The target is a GyrI-like small molecule binding domain-containing protein from Bacillota.

Target sequence: MPSDWEEKKIPASTWAVFESVGAMPDAIPKTWDRIFSEWFPSTGYEHADGPELEVYSTKGDTSSEDYRCEVWIPIVKK

Starting nanobody, numbered sequentially: QVKLQQSGGGLVQPGGSLRLSCAASESVHNIISIGWYRQAPGNQRELVATIIDGWVFLYADSVKGRFTISRDNAKNTVYLQMNNLEPGDTAVYYCNLEQQISVDDTEDYWGQGTQVTVSS

Backbone model:
């Protein structure tokens, strides 16, 4: 029986993971700027209670423009 | 018309791994999100993992660190790698693609569903 069929539910405990690409140390601040100036304003999500995480690869050249790491932010729907 | 074809489910023991696939029948423009939801008996469909705007990955806390979503644009396919599976992961997993049709209009496409069963 379809009535919007199955509502999509976003759990209260949800993580947003953002990939940072580029040489350190500059790539991380640029990623944080993009998250807060572009992503959060364009979505219905906001930062939830809890710490942010930065997850770094132990492999790879941090001076490389191809270096990748992650920013993890707990989120909640506004 | 876009169709999402799922594969990769099944029965696995606790601690095991599965990889789910979801292939779109054609390239889709203006994708808002593509990812996976799951529904256990008696529950609503809940987010597992999704890719938003091509660069942001959402994960439910319950799967954080165990599940990984990825996409192969050349194959119009999204994958969910599920490691260290637990009985609580037992559910029907649905692929979902959300497309921006116009400024105020979006469309959801759903795959057919894939059963994942984790039991000893």
């Amino acid at each position: 029986m379809p009535s919007d069929w199955e509502e999509k539910k976003i759990p209260a405990s949800t993580w947003a993971v953002f990939e940072s690409v580029g040489a350190m140390p500059d790539a991380i601040p640029k990623t944080w700027d993009r998250i807060f100036s572009e992503w959060f304003p364009s979505t219905g999500y906001e930062h939830a209670d809890g710490p942010e995480l930065e997850v770094y690869s132990t492999k790879g050249d941090t001076s490389s423009e191809d270096y990748r790491c992650e920013v993890w932010i707990p989120i909640v729907k506004k | 018309q876009v169709k999402l074809q799922q594969s990769g489910g099944g029965l696995v023991q606790p601690g095991g791994s599965l990889r789910l696939s979801c292939a779109a029948s054609e390239s889709v423009h203006n994708i808002i999100s593509i990812g996976w939801y799951r529904q256990a008996p008696g529950n609503q469909r809940e987010l597992v993992a999704t890719i938003i705007d091509g660069w942001v990955f959402l994960y439910a806390d319950s799967v954080k660190g165990r599940f990984t979503i990825s996409r192969d644009n050349a194959k119009n396919t999204v994958y969910l790698q599920m490691n260290n599976l637990e009985p609580g992961d037992t559910a029907v997993y649905y692929c979902n693609l959300e497309q921006q049709i116009s400024v105020d209009d979006t469309e959801d496409y759903w795959g057919q569903g894939t059963q994942v069963t984790v039991s000893s």

All structures and binding outcomes here are computed predictions, not measurements.

## Step 1: Position 52

The binder's Ile52, in CDR2, only grazes the target's Trp39 and Tyr45. What does I52L do?

It outperforms the start in silico and becomes the working design. Leu52 settles against both rings, and binder Asp53 gains a hydrogen bond to Trp39. Leucine's different branching probably fits better here.

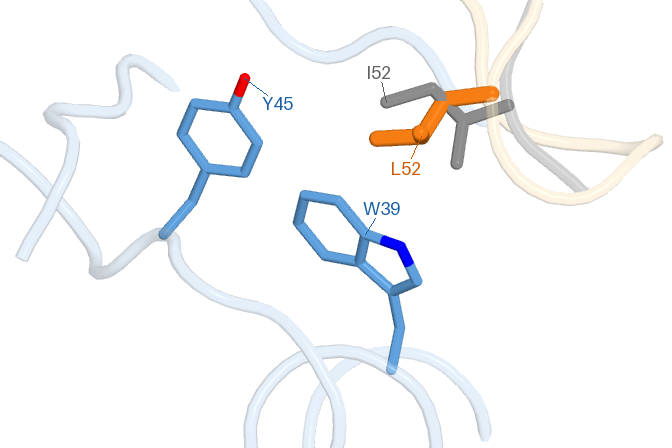
I52L near target Trp39 and Tyr45, with the old side chain gray, the new one orange and target residues blue. Only one of the repeated predictions is pictured each time, with dashes for its possible hydrogen bonds; some don't hold up in repeat predictions, and the text doesn't count them.

## Step 2: Positions 57 and 59

In CDR2, Phe57 and Tyr59 form backbone hydrogen bonds with target Val17 and Trp15, respectively, and Tyr59 leans on Val17. How does F57K+Y59L fare?

The pair outperforms the working design in silico and is kept. Both bonds survive, and Leu59 now meets target Trp72. Binder Trp55 gains contact with target Ile35 and a backbone bond to Glu19, although step 1's Tyr45 contact and Asp53 bond disappear. The loop may sit better, but neither substitution can be credited alone.

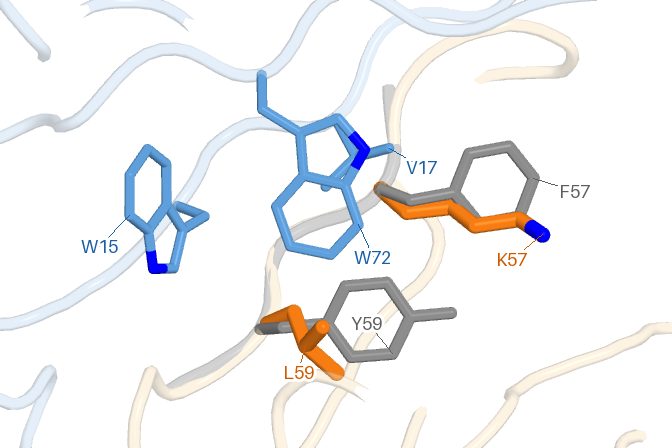
F57K+Y59L with target Trp15, Val17 and Trp72.

## Step 3: Positions 55 and 108

CDR2's Trp55 lies against target Phe18, Arg34, Ile35 and Trp39, while CDR3's Asp108 forms a salt bridge with target Lys8. What follows from W55E+D108Y?

This variant underperforms greatly in silico and is dropped. Glu55 merely brushes target Val17, and Tyr108 trades the salt bridge for contact with target Trp5. A charged side chain probably suits the largely hydrophobic patch poorly, though the lost bridge may also matter.

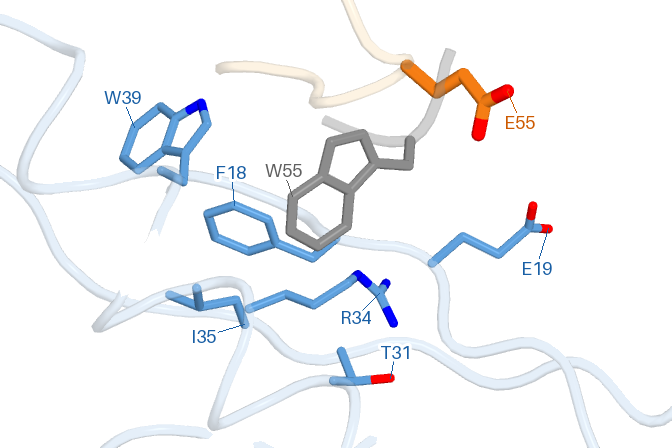
W55E with target Phe18, Arg34, Ile35 and Trp39.

## Step 4: Positions 55 and 58

Near Trp55 in CDR2, Leu58 nestles against target Ala16, Tyr45 and Ile75. What happens when W55L+L58F changes both?

The working design far outperforms it in silico. The variant cannot be placed reliably on the target. Leucine may underfill one site while phenylalanine crowds the other.

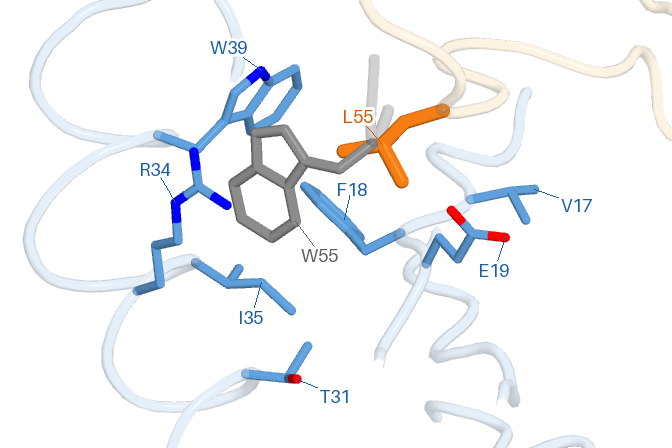
W55L laid onto the earlier design's pose, near target Phe18, Arg34 and Trp39.

## Step 5: Positions 58 and 59

Binder Leu58 touches target Ala16, Tyr45 and Ile75, and Leu59 touches Trp72. How does L58I+L59Y compare?

It underperforms by a wide margin in silico. Ile58 exchanges Tyr45 for Trp39, Tyr59 exchanges Trp72 for Val17, and binder Trp55 loses Ile35 and its Glu19 bond. Despite gains elsewhere, this seems to undo step 2's arrangement.

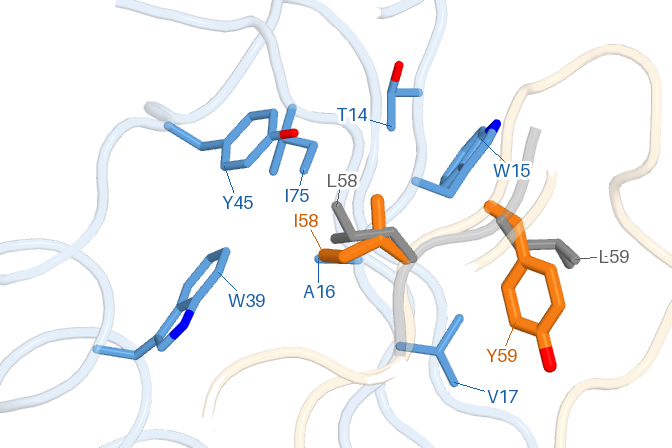
L58I+L59Y with target Ala16, Val17, Trp39, Tyr45 and Ile75.

## Step 6: Positions 57 and 59

Binder Lys57 bonds to the backbone of target Val17, and Leu59 rests on Trp72. What about K57L+L59H?

In silico, the pair underperforms badly. Both positions keep their backbone bonds, but His59 misses Trp72 and binder Trp55 loses its Glu19 bond. Backbone pairing at 57 and 59 alone appears insufficient.

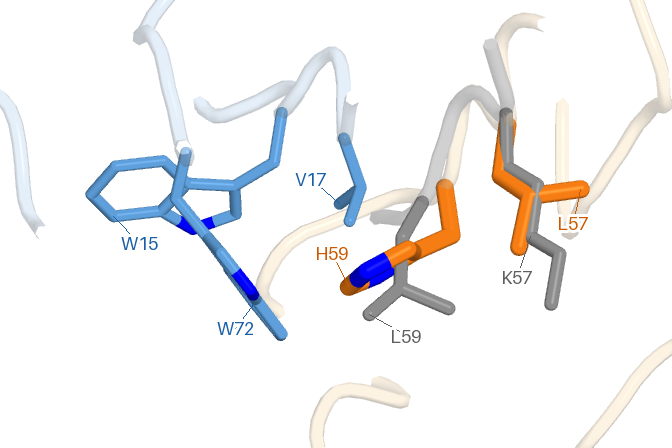
K57L+L59H with target Trp15, Val17 and Trp72.

## Step 7: Positions 33 and 53

Neither Ser33 in CDR1 nor Asp53 in CDR2 now touches the target consistently. Does S33G+D53S matter?

It outperforms the working design in silico and replaces it. The new residues also stay clear of the target, while binder Lys57 gains contact with target Val17. The contacts explain little, and an effect on loop shape is only a guess.

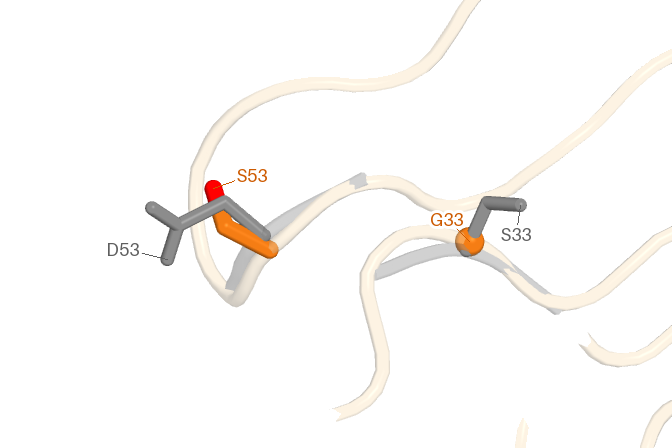
S33G+D53S, with no target residue close enough to draw.

## Step 8: Positions 58 and 59

Binder Leu58 still meets target Ala16, Tyr45 and Ile75, and Leu59 meets Trp72. How does L58I+L59Y behave alongside Gly33 and Ser53?

Again it underperforms heavily in silico. The same contact exchanges occur, and Trp55's bond to target Glu19 is again among the losses. The repetition suggests a local misfit.

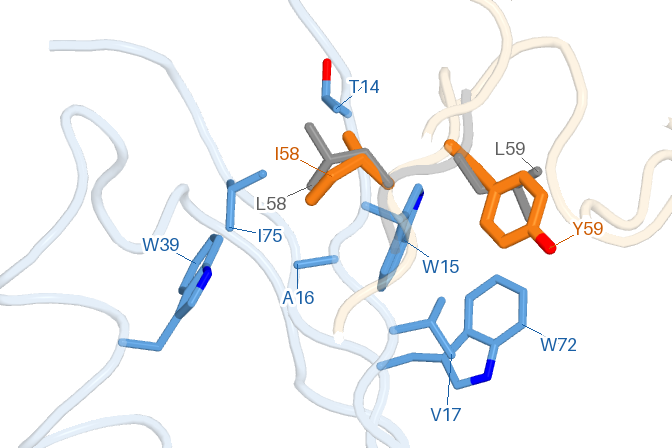
L58I+L59Y with target Ala16, Val17, Trp39, Trp72 and Ile75.

## Step 9: Position 59

Binder Leu59 bonds to target Trp15 and lies against Trp72. What does L59N do alone?

The substitution underperforms in silico. Asn59 retains both interactions, though binder Glu46 loses target Pro11. A polar amide is probably a poorer partner for tryptophan than leucine is.

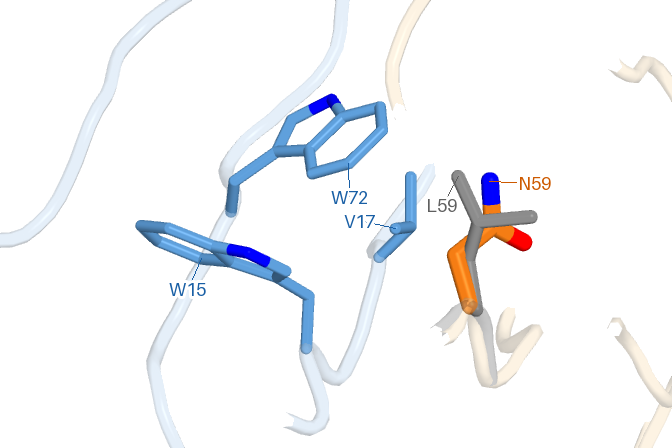
L59N with target Trp15, Val17 and Trp72.

## Step 10: Positions 57 and 107

Binder Lys57 touches target Val17, while CDR3's Glu107 has no lasting partner on the target. What does K57R+E107R bring?

The variant runs about level in silico and is not adopted. Arg57 keeps Val17 and adds a salt bridge to target Glu70, while Arg107 stays unengaged.

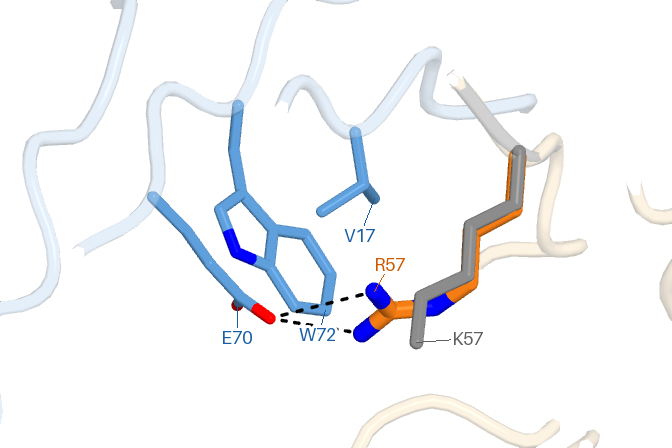
K57R with target Val17, Glu70 and Trp72.

## Step 11: Position 57

With binder Lys57 still against target Val17, what does K57R do by itself?

It roughly matches the working design in silico, so lysine stays. The Glu70 bridge forms again, perhaps gaining no more than it costs to strip water from the charges.

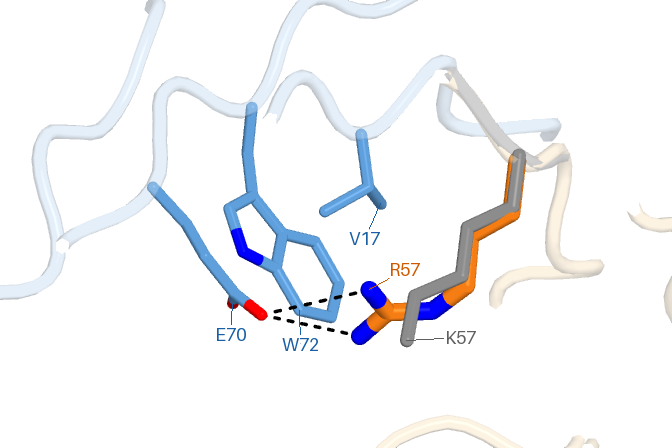
K57R with target Val17, Glu70 and Trp72.

## Step 12: Positions 52 and 58

Binder Leu52 now just skims target Trp39, while Leu58 sits among Ala16, Tyr45 and Ile75. How does L52F+L58G fare?

It underperforms severely in silico, and no dependable binding arrangement emerges. Glycine probably leaves a hydrophobic site empty, though Phe52 could contribute too.

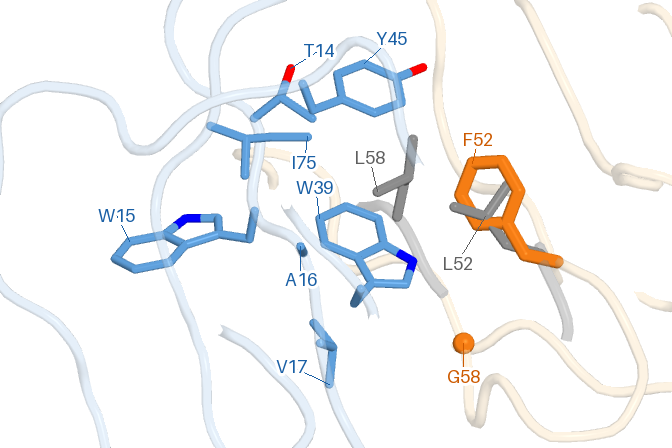
L52F+L58G laid onto the earlier design's pose, near target Ala16, Trp39, Tyr45 and Ile75.

## Step 13: Position 55

Binder Trp55 spans target Phe18, Arg34, Ile35 and Trp39. What changes with W55F?

Phenylalanine underperforms tryptophan in silico. It keeps Phe18, Arg34 and the Glu19 backbone bond but loses Ile35 and Trp39. One ring seems too small to bridge this patch between strand and helix.

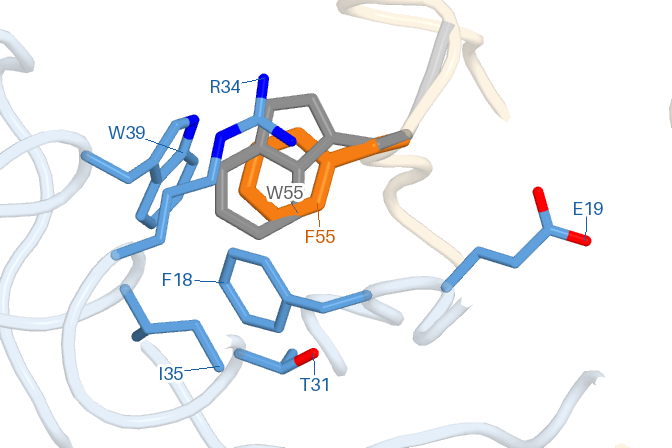
W55F with target Phe18, Glu19, Arg34, Ile35 and Trp39.

## Step 14: Positions 54 and 58

CDR2's Gly54 lightly touches target Glu19, and Leu58 contacts Ala16, Tyr45 and Ile75. What comes of G54V+L58N?

The pair greatly underperforms in silico, leaving its placement uncertain. Asparagine may be too polar for that site, or valine may strain the loop.

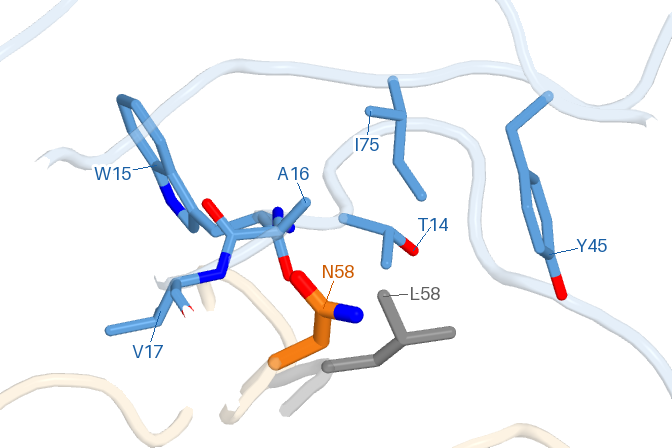
L58N laid onto the earlier design's pose, near target Ala16, Tyr45 and Ile75.

## Step 15: Positions 57 and 59

The side chains of binder Lys57 and Leu59 meet target Val17 and Trp72, respectively. How does K57E+L59F compare?

The working design outperforms it in silico. Glu57 keeps only its backbone bond, Phe59 touches Val17 instead of Trp72, and binder Trp55 loses Trp39. Repulsion from target Glu70 or the lost Trp72 contact could be responsible.

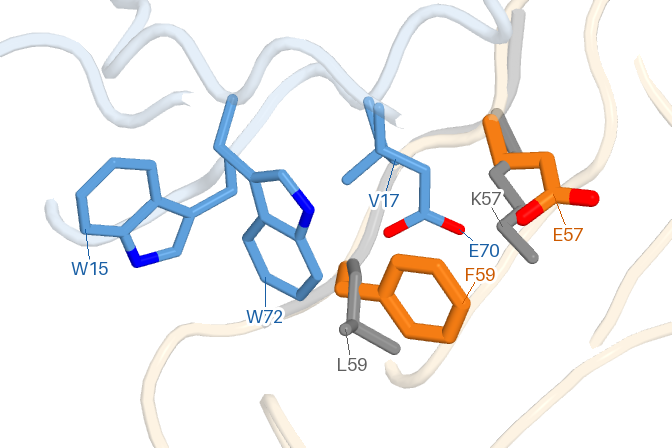
K57E+L59F with target Trp15, Val17, Glu70 and Trp72.

## Step 16: Positions 55 and 58

Binder Trp55 covers the target patch around Phe18, and Leu58 the one around Ala16. What does W55Q+L58F do?

It underperforms sharply in silico, with no trustworthy model of the complex. Glutamine lacks tryptophan's broad face and Phe58 may be too bulky, but their effects cannot be separated.

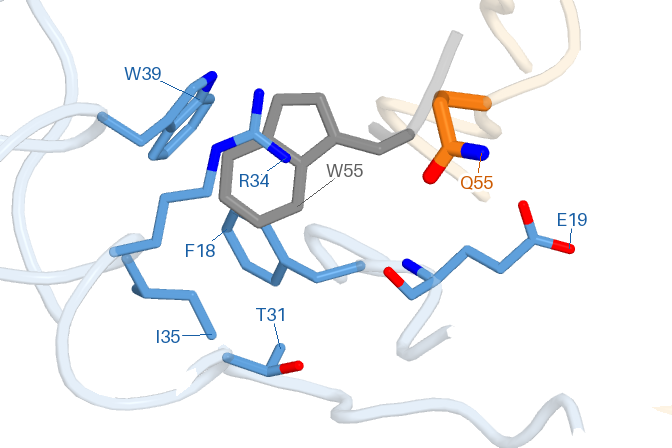
W55Q laid onto the earlier design's pose, near target Phe18, Arg34 and Trp39.

## The resulting design

The best design is the one from step 7, carrying S33G+I52L+D53S+F57K+Y59L. It far outperforms the start in silico, and its interface is predicted with confidence.

Final sequence: QVKLQQSGGGLVQPGGSLRLSCAASESVHNIIGIGWYRQAPGNQRELVATILSGWVKLLADSVKGRFTISRDNAKNTVYLQMNNLEPGDTAVYYCNLEQQISVDDTEDYWGQGTQVTVSS

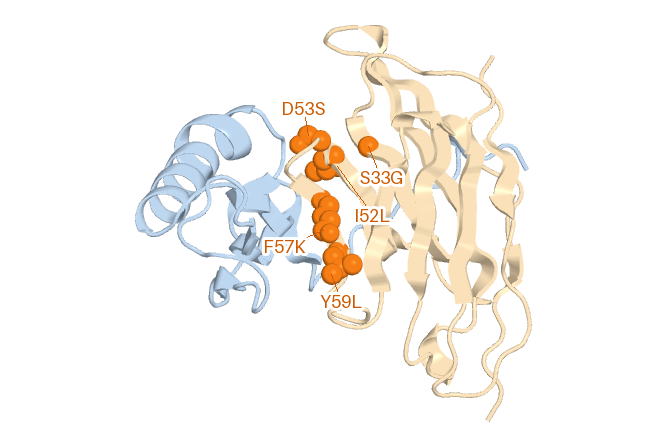
The final complex, with the target pale blue, the binder pale orange and side chains that differ from the start as orange spheres.

The predictions favor a binder whose CDR2 runs along a target strand, with positions 55, 57 and 59 bonding to the backbones of Glu19, Val17 and Trp15. Binder framework residues Arg45, Leu47 and Asp61 extend this pairing to target Lys9 and Ser13, while CDR3's Glu98 and Asp108 form salt bridges with target Lys8.

On the binder, they favor tryptophan at 55 to cover the patch from Phe18 to Trp39, leucine at 58 against Ala16, Tyr45 and Ile75, and leucine at 59 against Trp72. Lysine and arginine serve about equally at 57. Leucine is preferred to isoleucine at 52, and Gly33 and Ser53 help as a pair.

They disfavor smaller or polar residues at 55, and polar or aromatic ones at 59, although only W55F and L59N were tested alone. Every variant replacing Leu58 fares far worse, always alongside a second substitution, so keeping that leucine is the cautious choice.